A threonine in one strand of the target, a carboxypeptidase family protein, is met by both chains of the starting antibody Fv, through nonpolar contact and hydrogen bonds. To one side of it lie acidic residues facing the heavy chain, and to the other, lysines and an arginine facing the light chain.

Target sequence: MLKFQLLCTLLSSFLLDAYVVTGRLVDHQYNPVSYFVVHVYKSNQQKEKLDRLRVDTVHHQNGEFKIGELNSGHYLLEIDVPDYTGYTVAIDIKDRNRSLPEIQLQPTR

Starting Fv: VH: QVQLVQSGAEVKKPGASVKVSCKASGYTFTDYAIHWVRQAPGQGLEWMGYIRAESGYTSYHQNFKDRVTMTRDTSISTAYMELSRLRSDDTAVYYCARPNKGVFLLISNSIWGQGTTVTVSS VL: DIVMSQSPSSLSASVGDRVTITCKSSQSLSDDEDTDNLLAWYQQKPGKSPKLLIYWASNRASGVPDRFSGSGSGTDFTLTISSLQPEDFATYYCQQLLGPYTFGQGTKLEIK

This is the structural model for those sequences.
């Protein structure tokens, strides 16, 4: 009984270490960018390899995105925006959620 | 062996177009992007854009976006860069390059094509 | 565009010298001190395509000799060759990897 409760508590604590990355895209005129694709990669500890975890297609009127359920580690986000130059950011997730600074895209004109 | 092999040298007149090919071998072509970089004689490297081989998504530098078209044919593992309305200052060596990983970045790219010389003269 | 400024534009050095090349970006190439700096260094010899030396500011690419090292963060970056060899005669470029992927103007290294 007691050993089972300790195991459940440890498993619950381990499962609660999933983190979130949030961000927001705006164009050169600070208008929200409402459609884009985020490619999420994780690197190994030595930062020698990148593995693609997933691709999120985002539709958001305020240009916001949320990438959830990430364990501690090093991540690379590659953001594809139709008619804009793409954007890249490297993020370390240690022990907290990450809220990125607002991303202003390079104008195409 | 991972390899990018480009088409041969081109001589063009102002106002014409050029299409350079870049054939990939030794890896899964659709797993990576192909970048295009040029170098005018005696000048530095200039990034032009990239194409993701899987989706065909392109991103162009603003200096080229009105004149460049990047395409690929996944059935023959080949990327293409077409530059239209050529000017004499488009005379350069044009390189294709594959990133090592991270679909469209050059950050660990160790694989470059041999370069294609394009000469634009009247 | 993020402007990449290299210094010096050219230099001459002797075999065995320690050489330092700098690259400054017009904005930070990392999000904070806990993120990688998205900067690469390339070597290009005359008539050849560029060769990657360093990625993410300080990681040596496979097959690159130990005498090459990268350092720096934020906006200020350095490529160091600890003991110059005759085969190190080349032009060196930095590149920012945030996008659009602009290069520095290059540093030509001549060996006396």
């Amino acid at each position: 009984m007691l050993k089972f409760q300790l195991l459940c508590t440890l498993l619950s604590s381990f499962l609660l270490d999933a983190y979130v990355v949030t961000g927001r895209l705006v164009d050169h005129q600070y208008n929200p960018v409402s459609y884009f694709v985020v490619h999420v990669y994780k690197s190994n500890q030595q930062k020698e390899k990148l593995d693609r975890l997933r691709v999120d297609t985002v539709h958001h009127q305020n240009g916001e995105f949320k990438i959830g359920e990430l364990n501690s580690g090093h991540y690379l986000l590659e953001i594809d925006v139709p008619d804009y130059t793409g954007y890249t950011v490297a993020i370390d997730i240690k022990d907290r959620n990450r809220s990125l600074p607002e991303i202003q895209l390079q104008p195409t004109r | 062996q991972v390899q990018l092999v480009q088409s041969g040298a081109e001589v063009k007149k102002p106002g014409a177009s050029v299409k350079v090919s870049c054939k990939a071998s030794g890896y899964t072509f659709t797993d990576y992007a192909i970048h295009w970089v040029r170098q005018a004689p005696g000048q530095g490297l200039e990034w032009m854009g990239y194409i993701r081989a899987e989706s065909g998504y392109t991103s162009y530098h603003q200096n080229f976006k009105d004149r460049v078209t990047m395409t690929r044919d996944t059935s023959i593992s080949t990327a293409y860069m077409e530059l239209s309305r050529l000017r004499s200052d488009d005379t350069a060596v044009y390189y294709c390059a594959r990133p090592n990983k991270g679909v469209f970045l050059l950050i660990s790219n160790s694989i470059w094509g041999q370069g294609t010389t394009v000469t634009v003269s009247s | 565009d993020i402007v990449m400024s290299q210094s010096p534009s050219s230099l001459s050095a002797s075999v065995g010298d320690r050489v330092t090349i700098t690259c400054k970006s017009s904005q930070s190439l990392s999000d904070d001190e806990d993120t990688d700096n998205l900067l690469a260094w390339y070597q290009q010899k005359p008539g050849k395509s560029p060769k990657l030396l360093i990625y993410w500011a300080s990681n040596r690419a496979s097959g690159v000799p130990d005498r090459f090292s990268g350092s720096g963060s934020g906006t200020d970056f350095t490529l160091t060759i600890s003991s110059l060899q005759p085969e190190d005669f080349a032009t060196y470029y930095c590149q920012q990897l945030l996008g659009p992927y602009t290069f520095g103007q290059g540093t030509k290294l001549e060996i006396k």

All structures and changes in binding here come from computation, not experiment. Numbering is sequential along each chain, and antibody residues are marked heavy or light. Each round alters the incumbent, the best design so far.

Round 1. What happens with L to F at position 38 of the light chain, where the leucine rests against target T88, V89 and A90?

Result: Predicted binding is much weaker, and the variant has no reliable placement on the target. The ring is probably too bulky for this spot.

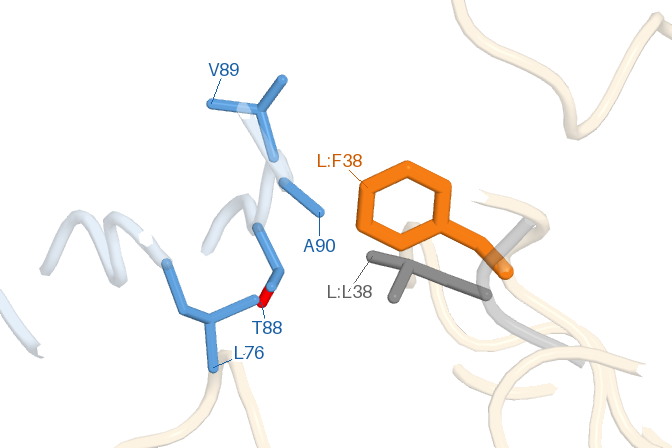
Light L to F at position 38, overlaid on the earlier pose near target T88, V89 and A90, with the old side chain gray, the new one orange and target residues blue. Only one of the repeated predictions is pictured each time, with dashes for its possible hydrogen bonds; the text follows the consensus of the predictions, so the two can differ.

Round 2. Light D34 forms a salt bridge with target K94, and light L97 grazes target T88. What follows from D to Q at position 34 with L to H at position 97?

Result: Predicted affinity is lower, and the binding geometry is uncertain. Losing the charge pair could be responsible, but so could the histidine.

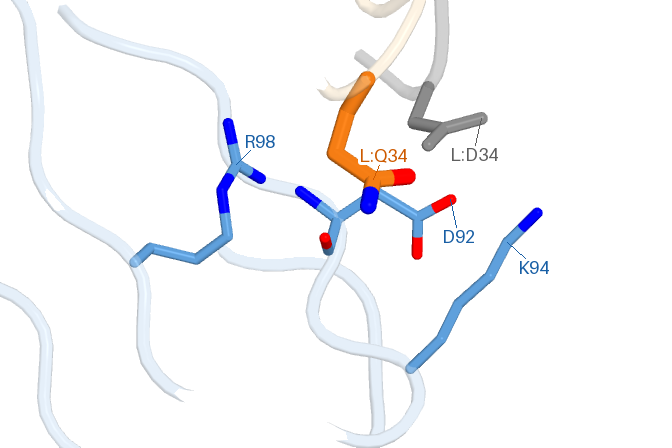
Light D to Q at position 34, with target D92, K94 and R98.

Round 3. Heavy E54 pairs with target R52, as light D34 does with target K94. How does heavy E to Y at position 54 fare alongside light D to E at position 34?

Result: The pair is predicted to destabilize the complex, and no dependable structure emerges. Tyrosine removes one charge and glutamate moves the other outward, so either salt bridge may suffer.

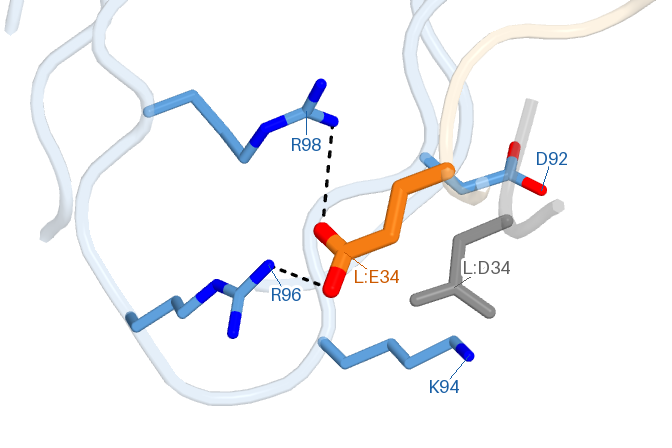
Light D to E at position 34, with target K94, R96 and R98.

Round 4. Heavy R52 lies against target H39 and D80 and forms salt bridges with E78 and D80. What does R to Q at position 52 do?

Result: Predicted binding is sharply reduced, with no settled pose. Shorter, neutral glutamine presumably leaves the two acids without a countercharge.

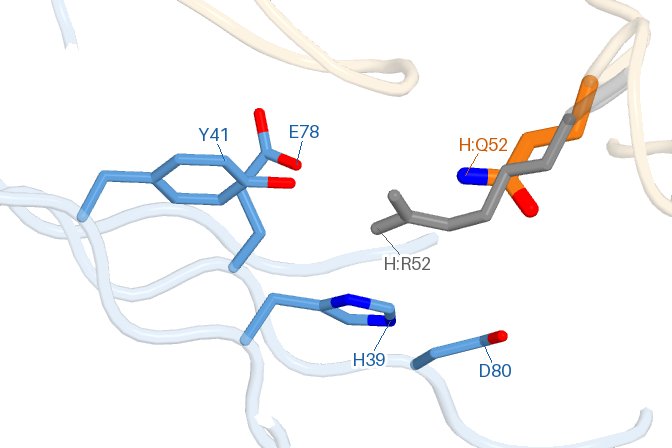
Heavy R to Q at position 52, with target H39, E78 and D80.

Round 5. Light L98 shares a backbone-to-backbone hydrogen bond with target T88. What comes of L to V at position 98?

Result: Predicted binding is stronger, and this variant becomes the incumbent. Valine keeps the bond and adds contact with target Y87. The heavy Y60 backbone gains a hydrogen bond to target T85, while heavy F104, heavy L105 and light T35 lose packing against target E78, T88 and A90, respectively. Valine favors an extended backbone, which may suit pairing with a strand.

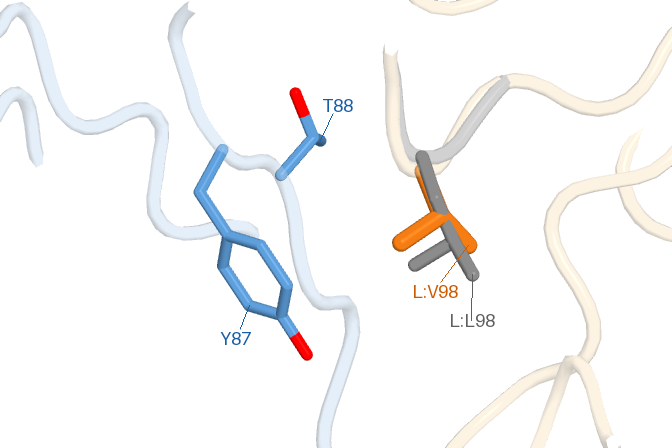
Light L to V at position 98, with target Y87 and T88.

Round 6. Light L38 now sits against target L76, T88, V89 and A90. How does L to Y at position 38 compare?

Result: Predicted affinity is far lower, and the complex cannot be modelled with confidence. Phenylalanine behaves likewise, suggesting too little room for an aromatic ring.

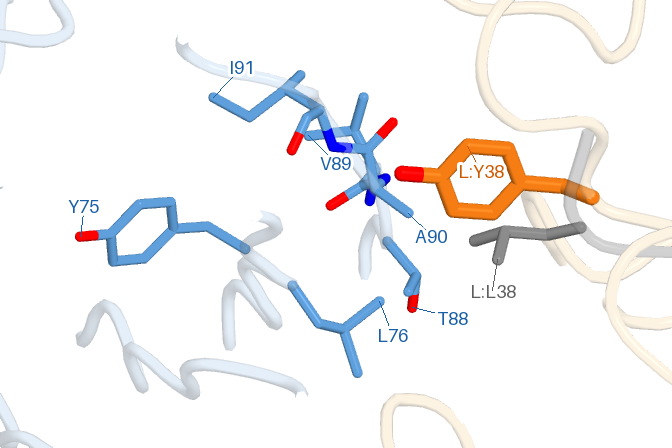
Light L to Y at position 38, overlaid on the earlier pose near target L76, T88, V89 and A90.

Round 7. Light Y101 hydrogen-bonds to target T88. What is the effect of Y to R at position 101?

Result: Predicted binding is essentially unchanged, so the incumbent keeps tyrosine. Arginine only brushes target T88, while heavy K65 gains a hydrogen bond to the backbone of target R109, perhaps offsetting the loss.

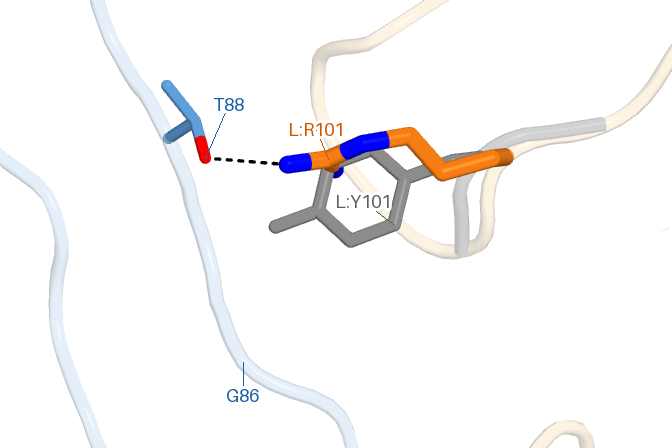
Light Y to R at position 101, with target G86 and T88.

Round 8. Heavy I107 contacts target L50, and light T35 skims target V89, A90 and R98. What about heavy I to A at position 107 with light T to D at position 35?

Result: Predicted binding is improved, and both substitutions are carried forward. Heavy A107 has no lasting target contact. Light D35 lies against target A90 and I91, hydrogen-bonds to the D92 backbone and forms a salt bridge with R98. Light D32 also pairs with target R96, and light D36 trades contact with target A90 for a hydrogen bond to H74. Another acid plausibly suits this basic patch, though the alanine may contribute too.

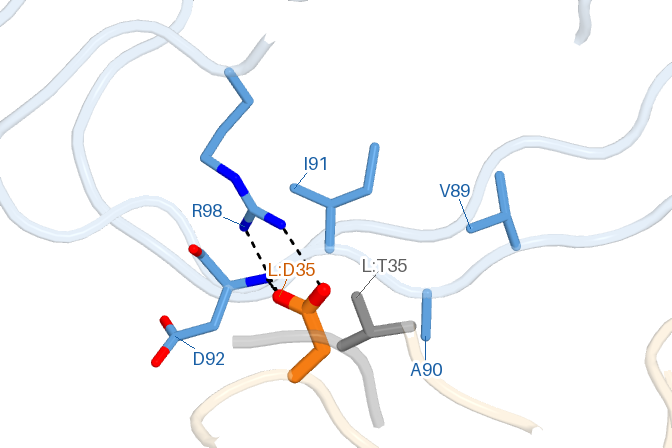
Light T to D at position 35, with target A90, I91, D92 and R98.

Round 9. Light Y55, a framework residue, leans on target K47 and hydrogen-bonds to its backbone. Where does Y to H at position 55 lead?

Result: The substitution is predicted to be harmful. Histidine scarcely reaches target K47 and is probably too short to replace the tyrosine hydroxyl.

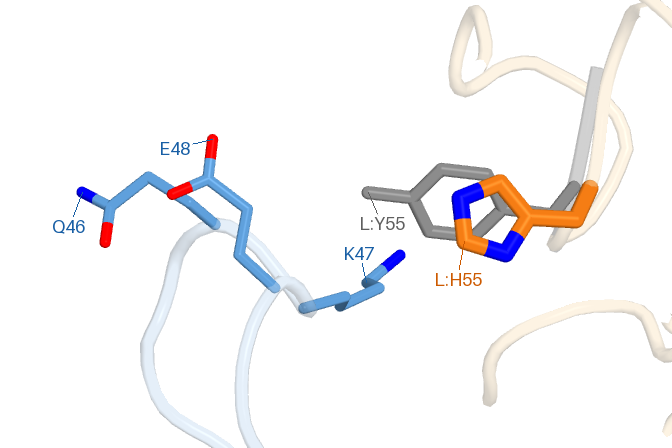
Light Y to H at position 55, with target Q46, K47 and E48.

Round 10. Heavy F104 makes only glancing contact with target E78, as does light G99 with target G86. What happens with heavy F to A at position 104 and light G to Q at position 99?

Result: Together they are predicted to stabilize the complex, and both join the incumbent. Heavy A104 meets target L50, while light Q99 lies along target Y87 and hydrogen-bonds to the backbone of Q104 and Q106. The gain may come from these new bonds, from shedding an underused ring, or both.

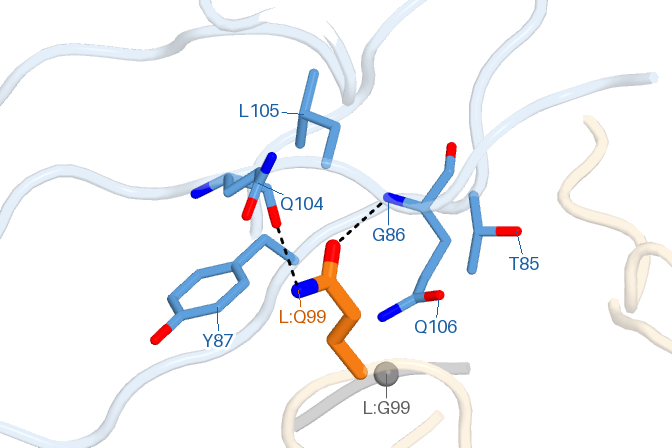
Light G to Q at position 99, with target Y87, Q104 and Q106.

Round 11. Light D34 touches target K94 and pairs with its charge, while light L97 just reaches target T88. How do D to Y at position 34 and L to S at position 97 fare?

Result: Predicted binding is far weaker, with no trustworthy pose. The salt bridge cannot survive, and serine may support its own loop less well, but the effects cannot be separated.

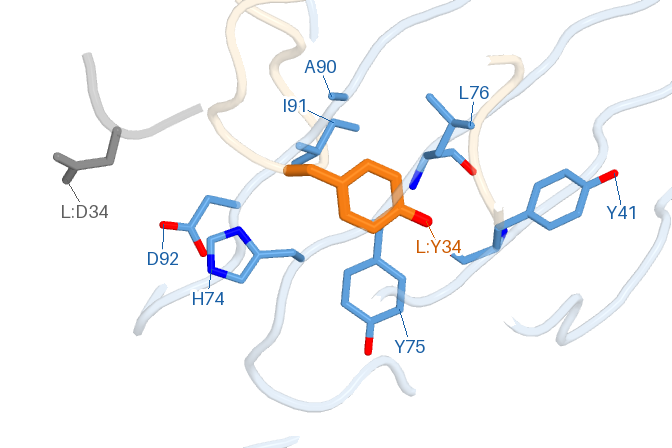
Light D to Y at position 34, overlaid on the earlier pose with target H74, A90, I91 and D92.

Round 12. Heavy V103 contacts target Y41 and D51. Heavy L106 rests on target E78 and bonds to it through its own backbone. What follows from V to A at position 103 with L to R at position 106?

Result: The pair is predicted to be very harmful, leaving the docking unresolved. Alanine may give up useful packing, or arginine may distort the loop.

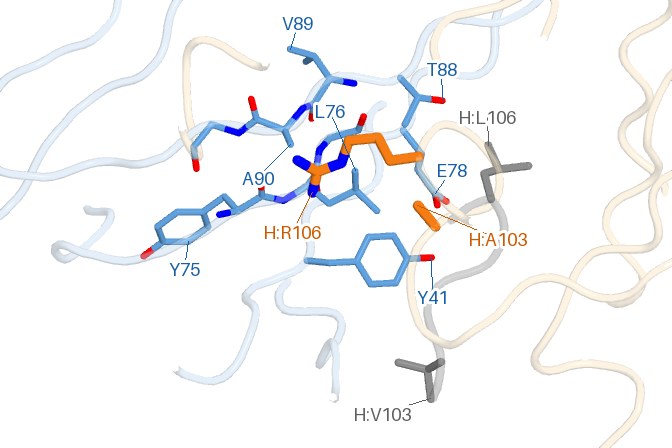
Heavy V to A at position 103 and L to R at position 106, overlaid on the earlier pose with target Y41, L76 and E78.

Round 13. Light D35 engages target I91, D92 and R98, and light W56 covers target S43, K47, L50 and L76. What do D to N at position 35 and W to V at position 56 do?

Result: Predicted affinity is much lower, and no clear arrangement emerges. A charge and a broad aromatic surface disappear together, and either loss could matter.

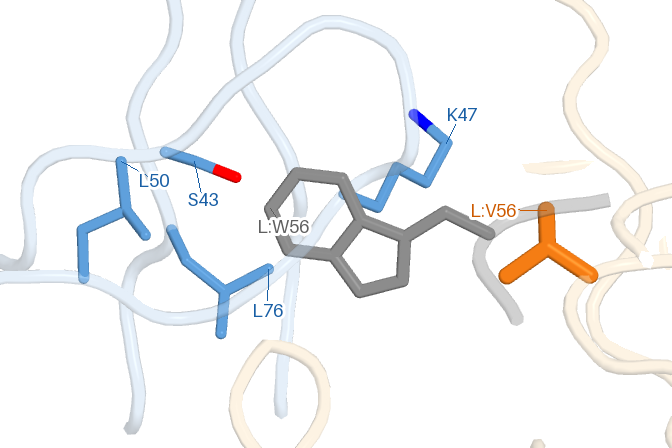
Light W to V at position 56, with target S43, K47, L50 and L76.

Round 14. Heavy R52 still touches target H39 and bridges E78 and D80. What comes of R to L at position 52?

Result: Leucine is predicted to destabilize the complex greatly, and the pose is undetermined. With polar and nonpolar replacements both costly, arginine's charge and reach are the likely requirements.

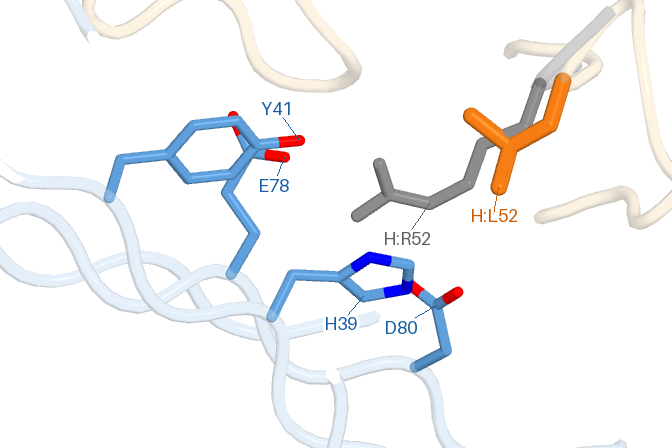
Heavy R to L at position 52, overlaid on the earlier pose near target H39, E78 and D80.

Round 15. The heavy L105 backbone hydrogen-bonds to target E78, and light W56 spans target S43, K47, L50 and L76. What about heavy L to H at position 105 with light W to Y at position 56?

Result: Predicted binding is greatly reduced, without a reliable model of the contacts. Tyrosine, like valine, may cover too little surface, although the histidine could be at fault.

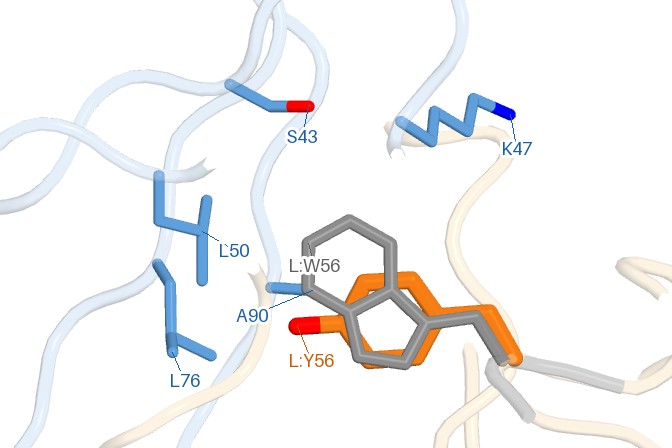
Light W to Y at position 56, overlaid on the earlier pose near target S43, K47, L50 and L76.

Round 16. Heavy K101 bonds to the backbone of target K47 and touches L50, while light D35 meets target I91, D92 and R98. How does heavy K to E at position 101 fare with light D to N at position 35?

Result: Predicted binding is weaker. Heavy E101 merely grazes target E48. Light N35 contacts target A90 and I91 and keeps the D92 bond, but its salt bridge to R98 becomes a hydrogen bond. Light D32 gains a salt bridge to that arginine, apparently too little to offset the combined losses.

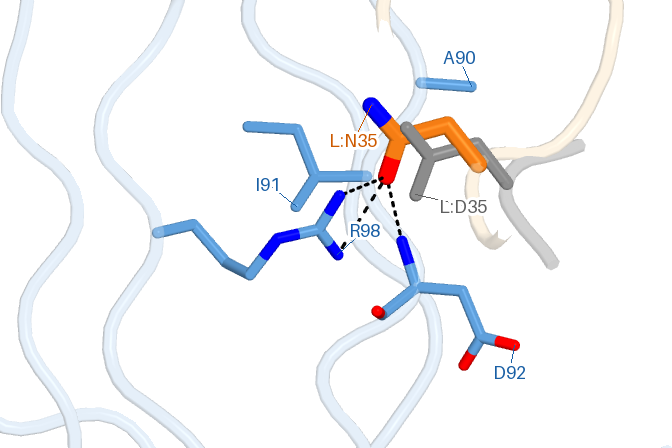
Light D to N at position 35, with target A90, I91, D92 and R98.

Round 17. Light D32 pairs with target R96 and touches R98, while light D36 pairs with target K47 and hydrogen-bonds to H74. What is the effect of D to F at position 32 with D to N at position 36?

Result: Predicted affinity is lower. Light F32 meets target P101, and light N36 touches target A90 and hydrogen-bonds to K47 and D92. Light E33 takes over the contacts with target R96 and R98, and heavy L105 reaches target L76, but light D31, D34 and D35 lose packing. The less acidic loop probably fits this basic surface less well.

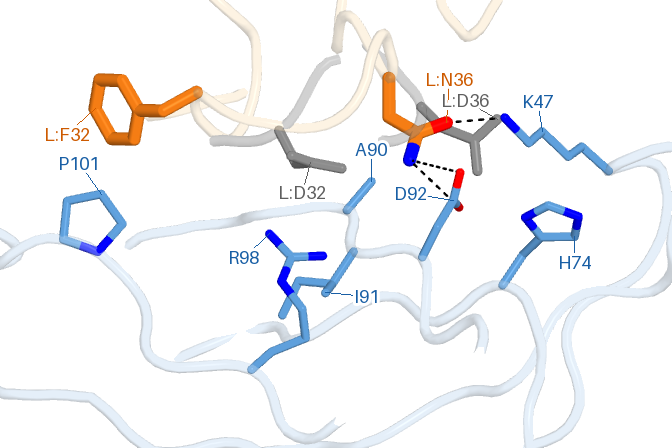
Light D to F at position 32 and D to N at position 36, with target K47, H74, D92, R98 and P101.

The best design of the series is the incumbent from round 10, with far stronger predicted binding than the start. It carries heavy A104 and A107 and light D35, V98 and Q99.

Final Fv: VH: QVQLVQSGAEVKKPGASVKVSCKASGYTFTDYAIHWVRQAPGQGLEWMGYIRAESGYTSYHQNFKDRVTMTRDTSISTAYMELSRLRSDDTAVYYCARPNKGVALLASNSIWGQGTTVTVSS VL: DIVMSQSPSSLSASVGDRVTITCKSSQSLSDDEDDDNLLAWYQQKPGKSPKLLIYWASNRASGVPDRFSGSGSGTDFTLTISSLQPEDFATYYCQQLVQPYTFGQGTKLEIK

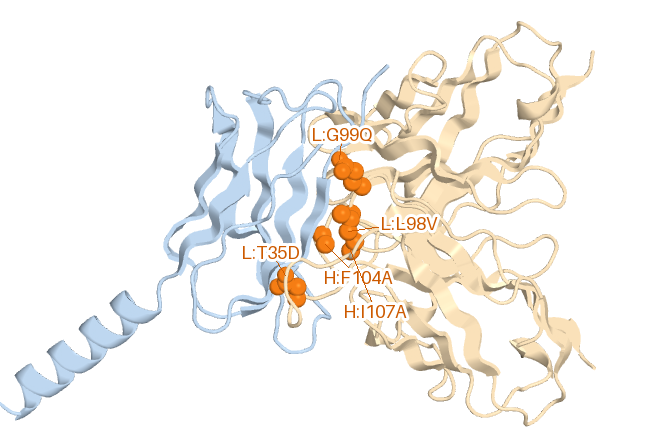
The whole final complex, with the target pale blue, the binder pale orange and side chains that differ from the start as orange spheres.

For this target, the predictions favor matching charge on both sides of the site: arginine at heavy 52 against target E78 and D80, and aspartates at light 32, 34, 35 and 36 against target R96, K94, R98 and K47. Along the strand around target T88, they favor leucine at light 38 and valine at light 98. Near target K47, they prefer large aromatics, light Y55 and W56. The favored design also has a long polar side chain at light 99 to reach target backbone, and small ones at heavy 104 and 107, while keeping heavy K101, V103, L105 and L106.

The clearest things to avoid, each predicted from single substitutions, are aromatic rings at light 38, neutral residues at heavy 52 and histidine at light 55. Removing the light chain's acids or shrinking light W56 also looks unfavorable, though that evidence comes only from paired substitutions.